# A minibinder against a YCII-related domain

The target was a YCII-related domain-containing protein from Basidiobolus meristosporus CBS 931.73.

Target sequence: MNCFRIRAISSVKSISRSATTKGFSSSSAAHKQYLVIAKDFIDAEAISRRLATREVHLDRCRELYKQNKILVVGALRSDDSDYGKMLGSCHIYEAKNVEEVKKIISQDPYIDARVWEDVKIIPLKLVDLSEDAQ

Starting binder sequence: SFKEEVEEAEKFMNDFFKKFKIKKKKDQMNFLALLLNEKLNPDEEKFLKKLKEVLKKAGIPEKYLEEIKEILKEFLEKFPLDAFEAYINKKANE

Predicted structure:
């Protein structure tokens, strides 16, 4: 039985900018972005479960990336040395709404393997800084 | 020093992977997960059962089971948990 909860933070005080979307592709305007901060279980065996599950998790992330459903995948670390402990994950998803993100997260191998204990979903607005976005 | 101990653990496992031609990262991580689990919750019967599974998945003939078991037990005796965890984190960050 899973001992985790997925929480969407809808009350985050946002700095809203009414930005002109000149030069942005219509596909980027059709979908929304979500920052996901996942915290690992802290029991002594959590890292073992993460290591055993890592390749299946990354294979799934690669498929999501090919489908334009995930933009960024990263690990949260205790420090930036080569020996930093894995504390969790940081992902940026692209989806129509938060419910799609919740579904994607619930199907992540890290859930059933008890790697992620707590998952927060924060609506995100990415700014395109590339010259080609004009 | 701690850094030297981590590097020694890394060299030990890299030598092991090279000796048995364990090239796929998935197979290497399966061995590391097996070792970490045994370090945290020692259980010889469970360790041996899982080792056989890991060997089979890696395509390693069963005739090497006893030799590999002894090499992995040497690793477990030689390196403390904190050095092993640091090595695992370094490898996972790659």

Nothing was measured in a laboratory: every structure and outcome here is a computed prediction.

## The target helix around L51 and R54

Applied to the starting binder, M29E/N37Q/A92M was predicted to favor binding strongly. In the binder's helix 2, E29 kept methionine's contact with target L51 and added a salt bridge to R54, despite lying near the like-charged E55. Q37 only grazed target S48. In helix 5, A92 had reached just target M86, whereas the longer, flexible M92 also lay against I47, L51 and R54 and made a backbone hydrogen bond with R54. Charge pairing and fuller packing may both have helped. All three changes were carried forward.

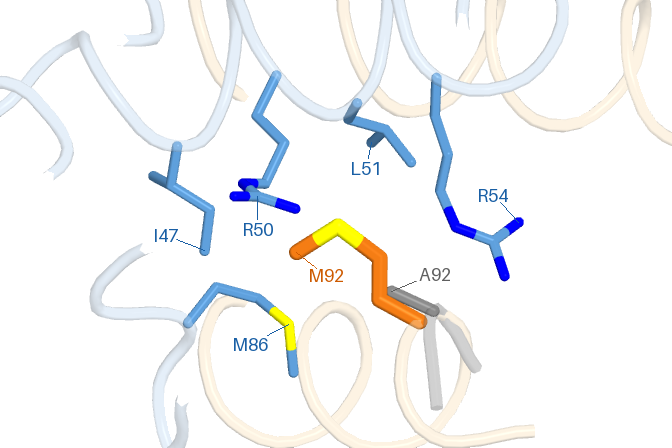
A92M beside target I47, R50, L51, R54 and M86, with the old side chain gray, the new one orange and target residues blue. Here and below, any dashes link polar atoms that lie close in one sampled model; the text counts only contacts that most of the models share.

Against the best design so far, E29F/M92A likely lost on binding. F29 rested on target L51 and R54 but could form no salt bridge, and A92 retreated to M86 alone. Either loss could have been responsible, and the variant was set aside.

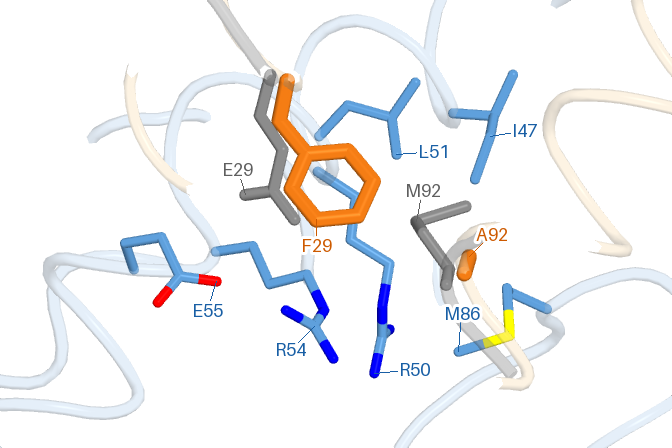
M92A and E29F with target I47, L51, R54, E55 and M86.

## The edges of the interface and the binder's last helix

L40K/N89F versus the best design so far gave a large predicted advantage to the existing design. Binder L40 had covered target A44 and E45, and N89 had nestled against the Y83–K85 loop. The variant could not be placed reliably on the target, so its contacts offered no explanation.

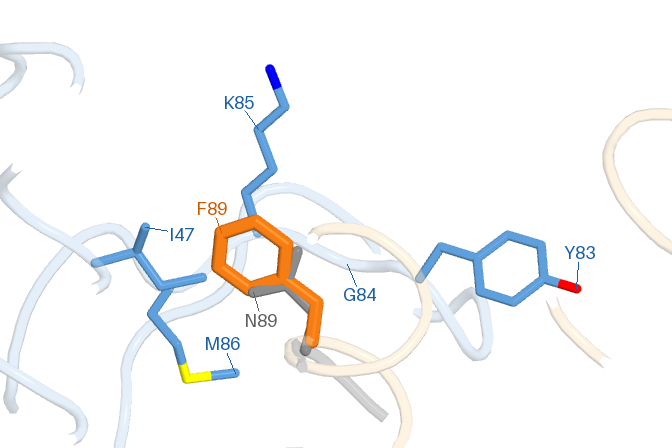
N89F near target I47, Y83, G84, K85 and M86.

For M92L/N93S, the computed verdict was a loss. Branched L92 retained target L51, R54 and M86 but not I47. Binder N93 had hydrogen-bonded to target R77 and the backbone of D82 and G84, while the shorter serine made only a backbone hydrogen bond with R54. Binder N89 also slipped off target Y83 and K85, and new hydrogen bonds elsewhere apparently did not compensate.

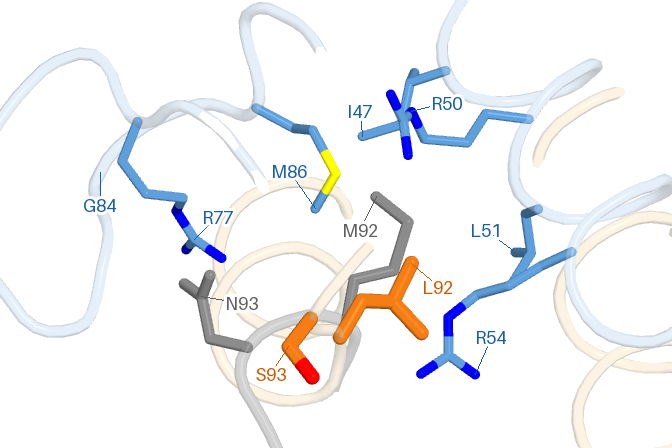
M92L and N93S among target I47, L51, R54, R77, G84 and M86.

## Along the target helix and beside Y83

E29I/A86V appeared detrimental to predicted binding. I29 touched target R54 but gave up the salt bridge and the L51 contact, while V86 met target Y83 as alanine had. Binder K26 gained a salt bridge to target E55, but other packing loosened. The result was consistent with a preference for glutamate at 29, although the valine may have contributed.

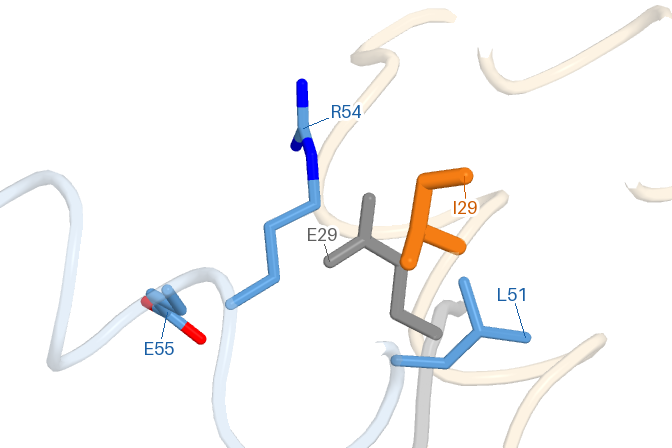
E29I facing target L51, R54 and E55.

Applied to the best design so far, F2L/L36I favored binding in the prediction. L2, in helix 1, met target Y83 as phenylalanine had. In helix 2, I36 kept target S48 and let go of I47. Nearby, binder A33 gained a backbone hydrogen bond with S48, and Q37 now lay against and hydrogen-bonded to target E45. Isoleucine, branched close to the backbone, may have let the helices settle together better. Both changes were kept.

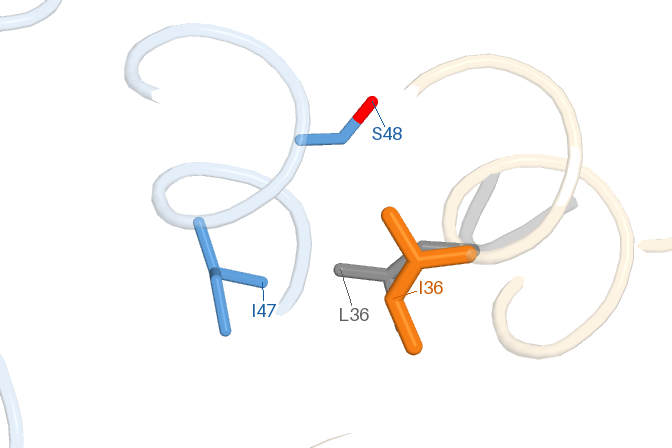
L36I beside target I47 and S48.

Against this new best design, Q37N/N93Y likely lost on binding by a wide margin. One methylene shorter than glutamine, N37 still hydrogen-bonded to target S48 but no longer reached E45. Y93 kept hydrogen bonds to target R77 and G84 and added packing, yet lost the bond to D82. Binder L2 and N89 both came away from target Y83, suggesting that the ring disturbed the fit at this loop.

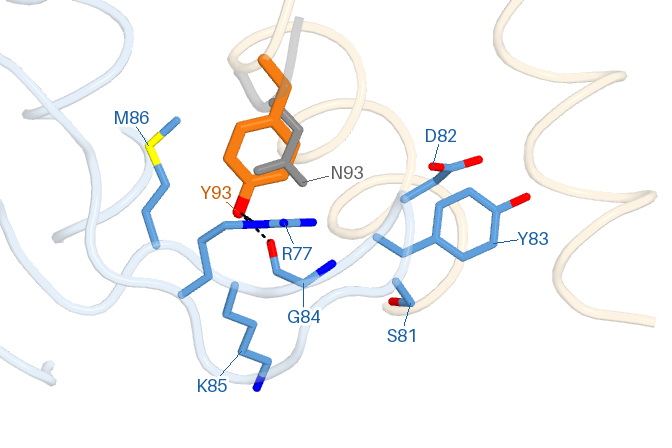
N93Y against target R77 and the loop from S81 to M86.

I36L alone versus the best design so far left the predicted advantage with isoleucine. Leucine regained target I47, but the hydrogen bonds from binder A33 to S48 and Q37 to E45 disappeared, as did L2's contact with Y83. This reversal isolated a benefit of I36, which seemed to lie in how it positioned other residues.

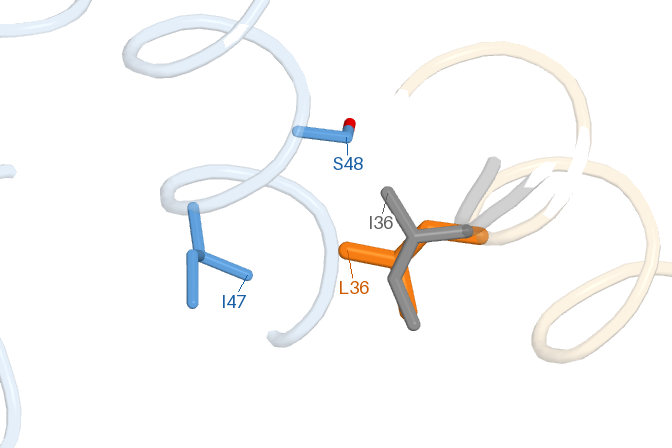
I36L next to target I47 and S48.

For K3R/K25Q, the computed verdict was a loss. Binder position 3 remained at the fringe of target Y83. Q25 removed a positive charge near target R54, which might have been expected to help, but it also gave up lysine's packing against E55. Contacts from binder L2, A33 and Q37 were lost too, so relieving the repulsion was evidently not enough.

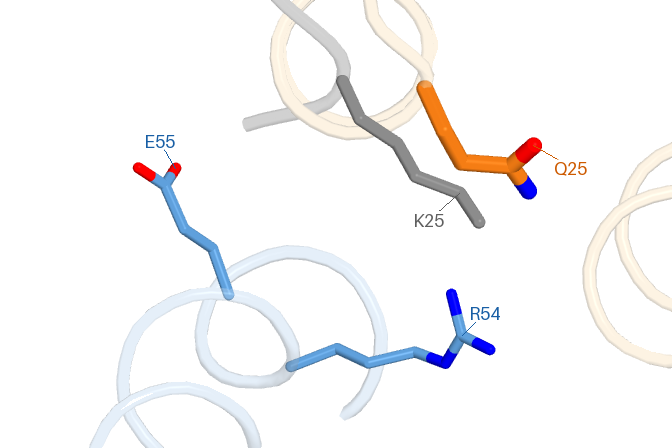
K25Q near target R54 and E55.

## Hydrogen bonds at the target loop and at E45

K3E/N93G appeared highly detrimental to predicted binding. E3 made closer contact with target Y83, but G93, lacking a side chain, lost the hydrogen bonds to R77, D82 and G84. Glycine also tends to loosen a helix. The binder's tail found other contacts, including one between E94 and target R50, which seemed a poor replacement.

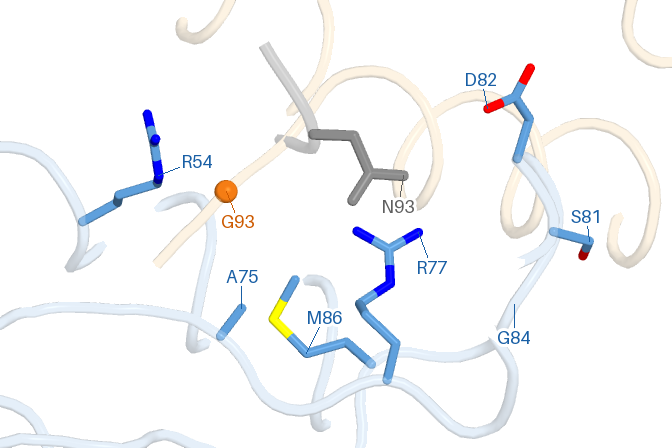
N93G with target R54, R77, D82, G84 and M86.

Applied to the best design so far, L32I/Q37G was predicted to disfavor binding strongly. I32 sat more snugly against target L51 than leucine had, but G37 surrendered the hydrogen bonds to E45 and S48. Binder A33 lost its bond to S48 as well. The missing amide and a more flexible helix 2 were plausible causes, though neither change was tested alone.

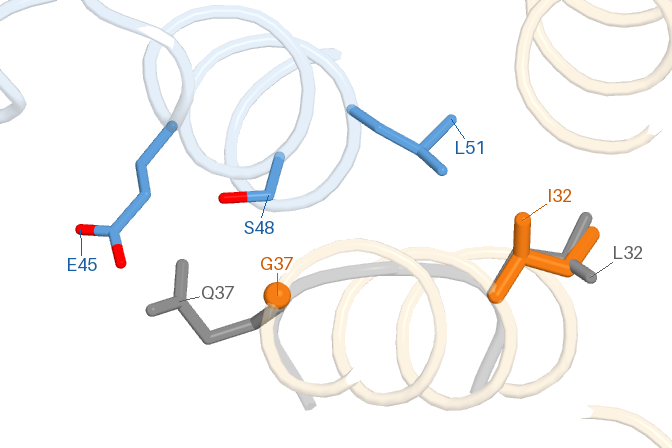
Q37G and L32I opposite target E45, S48 and L51.

Against the best design so far, M92A/N93S likely lost heavily on binding. A92 kept target M86 and the backbone hydrogen bond with R54, but shed the packing against I47, R50, L51 and R54. S93 only brushed R77 and M86. The earlier pairing of S93 with L92 had cost less, on a slightly different background, which suggested that hydrophobic bulk at 92 mattered.

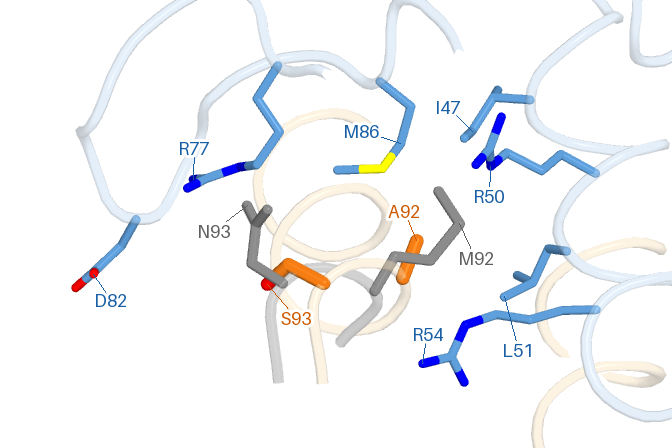
M92A and N93S among target I47, R50, L51, R54, R77 and M86.

N89M versus the best design so far gave a large predicted advantage to asparagine. N89 had hydrogen-bonded to the backbone of target Y83 and fitted against Y83, G84 and K85. Methionine reached target I47 but lost both that bond and the G84 contact. As a lone change, it pointed to a need for a compact polar group against the loop's exposed backbone.

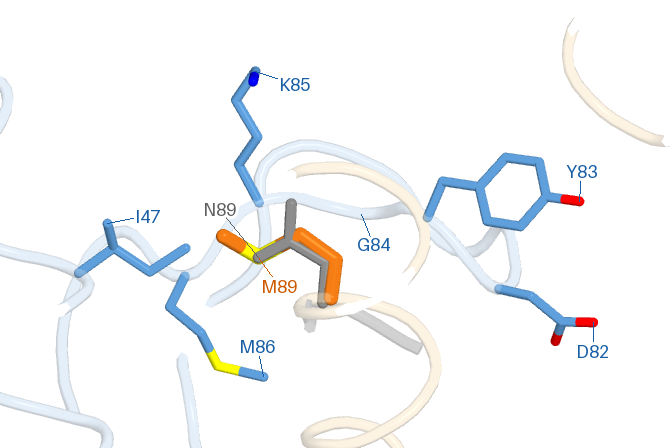
N89M beside target I47 and the loop from D82 to M86.

## Around E55 and the loop

For K26Q/K90R, the computed verdict was neutral. Q26 stayed against target E55 and added a hydrogen bond to the A52 backbone, while R90 extended from target Y83 to D82. Binder Q37 lost its bond to S48, perhaps offsetting these additions. Neither change was retained.

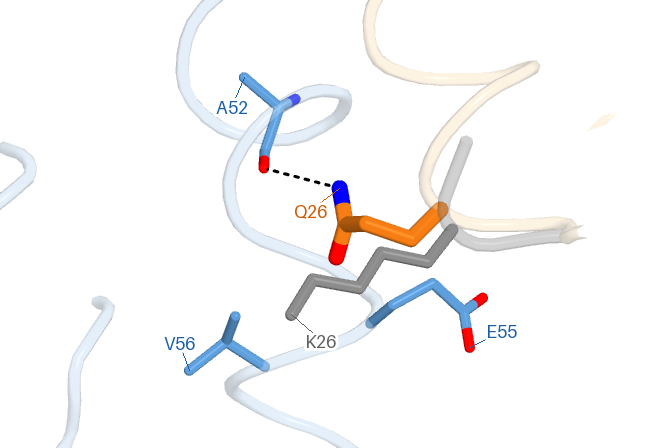
K26Q near target A52, E55 and V56.

E29Y/N93Y appeared detrimental to predicted binding. Y29 spread over target L51, R54 and E55, replacing the salt bridge to R54 with a hydrogen bond. Y93 again lost the bond to target D82, and binder Q37 left E45. The broader aromatic contacts apparently could not replace the original polar pairings.

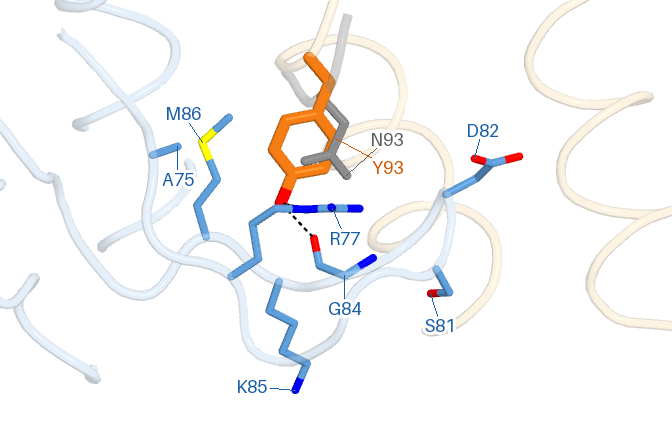
N93Y with target R77, D82, G84 and M86.

Applied to the best design so far, K26A was predicted to favor binding, and it was carried forward. Alanine touched target E55 just as lysine had, so the contacts did not explain the gain. Its strong helix-forming tendency may have helped, and the lysine had not been forming a salt bridge in that design.

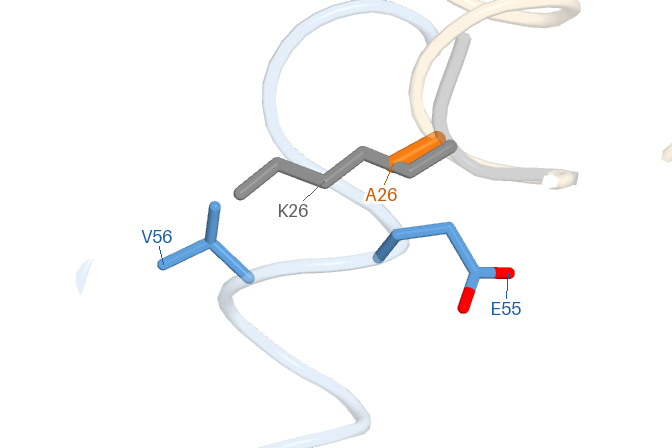
K26A opposite target E55 and V56.

## The two ends of the binder's helix 2

Against the updated best design, I36L/L40A likely lost on binding by a wide margin. L36 again reached target I47 while binder A33 lost its hydrogen bond with S48. A40 left target E45 and scarcely reached A44. Far from both changes, binder M92 lost its R50 contact and its bond with R54, suggesting a shift across the interface.

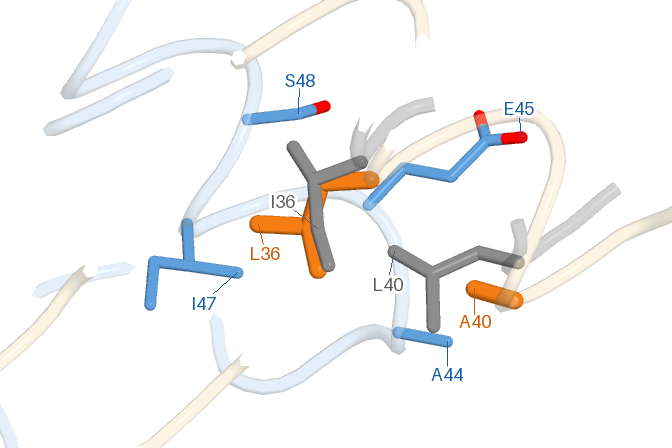
I36L and L40A along target A44, E45, I47 and S48.

L40A alone versus the best design so far left the predicted advantage with leucine, by a smaller margin. Alanine touched target A44 but not E45, and binder Q37 lost its hydrogen bond to E45. Leucine's bulk probably supported this end of the interface, and the comparison implied that I36L had deepened the previous loss.

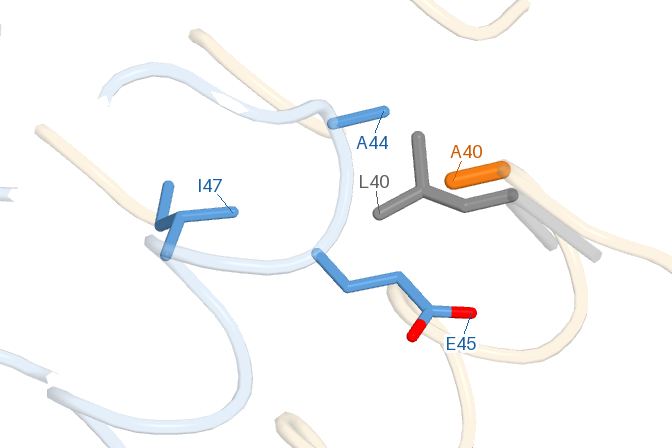
L40A near target A44, E45 and I47.

For A26M/N30Q, the computed verdict was a gain, and both changes were kept. M26 rested against target E55, as alanine had. N30 had only skimmed target A52, whereas the longer Q30 hydrogen-bonded to its backbone. That bond was a plausible source of the gain, but methionine, which also suits helices, may have shared in it.

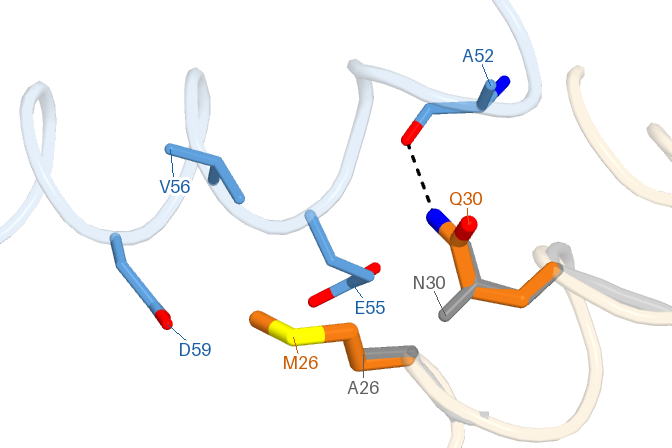
A26M and N30Q facing target A52, E55, V56 and D59.

## The assembled interface

This last variant was the best overall, with a confidently modelled interface and far better predicted binding than the start. It carried F2L/K26M/M29E/N30Q/L36I/N37Q/A92M.

Final binder sequence: SLKEEVEEAEKFMNDFFKKFKIKKKMDQEQFLALLIQEKLNPDEEKFLKKLKEVLKKAGIPEKYLEEIKEILKEFLEKFPLDAFEAYINKKMNE

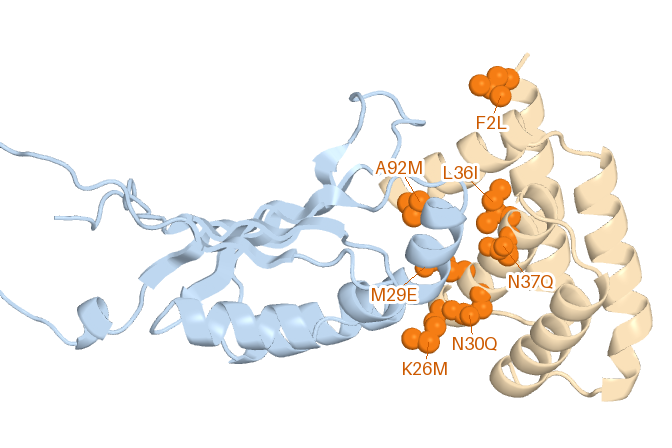
The final complex, with the target pale blue, the binder pale orange and the side chains that differ from the start as orange spheres.

## What the target favors

The predictions favored a binder that engaged both the target's E45–E55 helix and its D82–M86 loop. Along the helix, they favored isoleucine at binder position 36 against target S48 and leucine at 40 over A44 and E45, each supported by a single change. Evidence from combined changes favored glutamate at 29 to pair with target R54, glutamine at 37 to reach E45 and S48, and a long hydrophobic methionine at 92 across L51, R54 and M86. Alanine outperformed lysine at 26, and methionine there did better still when joined by glutamine at 30.

At the loop, the predictions favored asparagine at binder positions 89 and 93, hydrogen-bonding to the target backbone and, from 93, to R77. The evidence was most direct for 89. Binder L2, V6, A86 and K90 surrounded target Y83.

The predictions argued against hydrophobic or aromatic replacements at binder positions 29, 89 and 93, leucine at 36, and shorter side chains at 37, 40, 92 and 93. Added contact was repeatedly disfavored when it came at the cost of an existing hydrogen bond or salt bridge.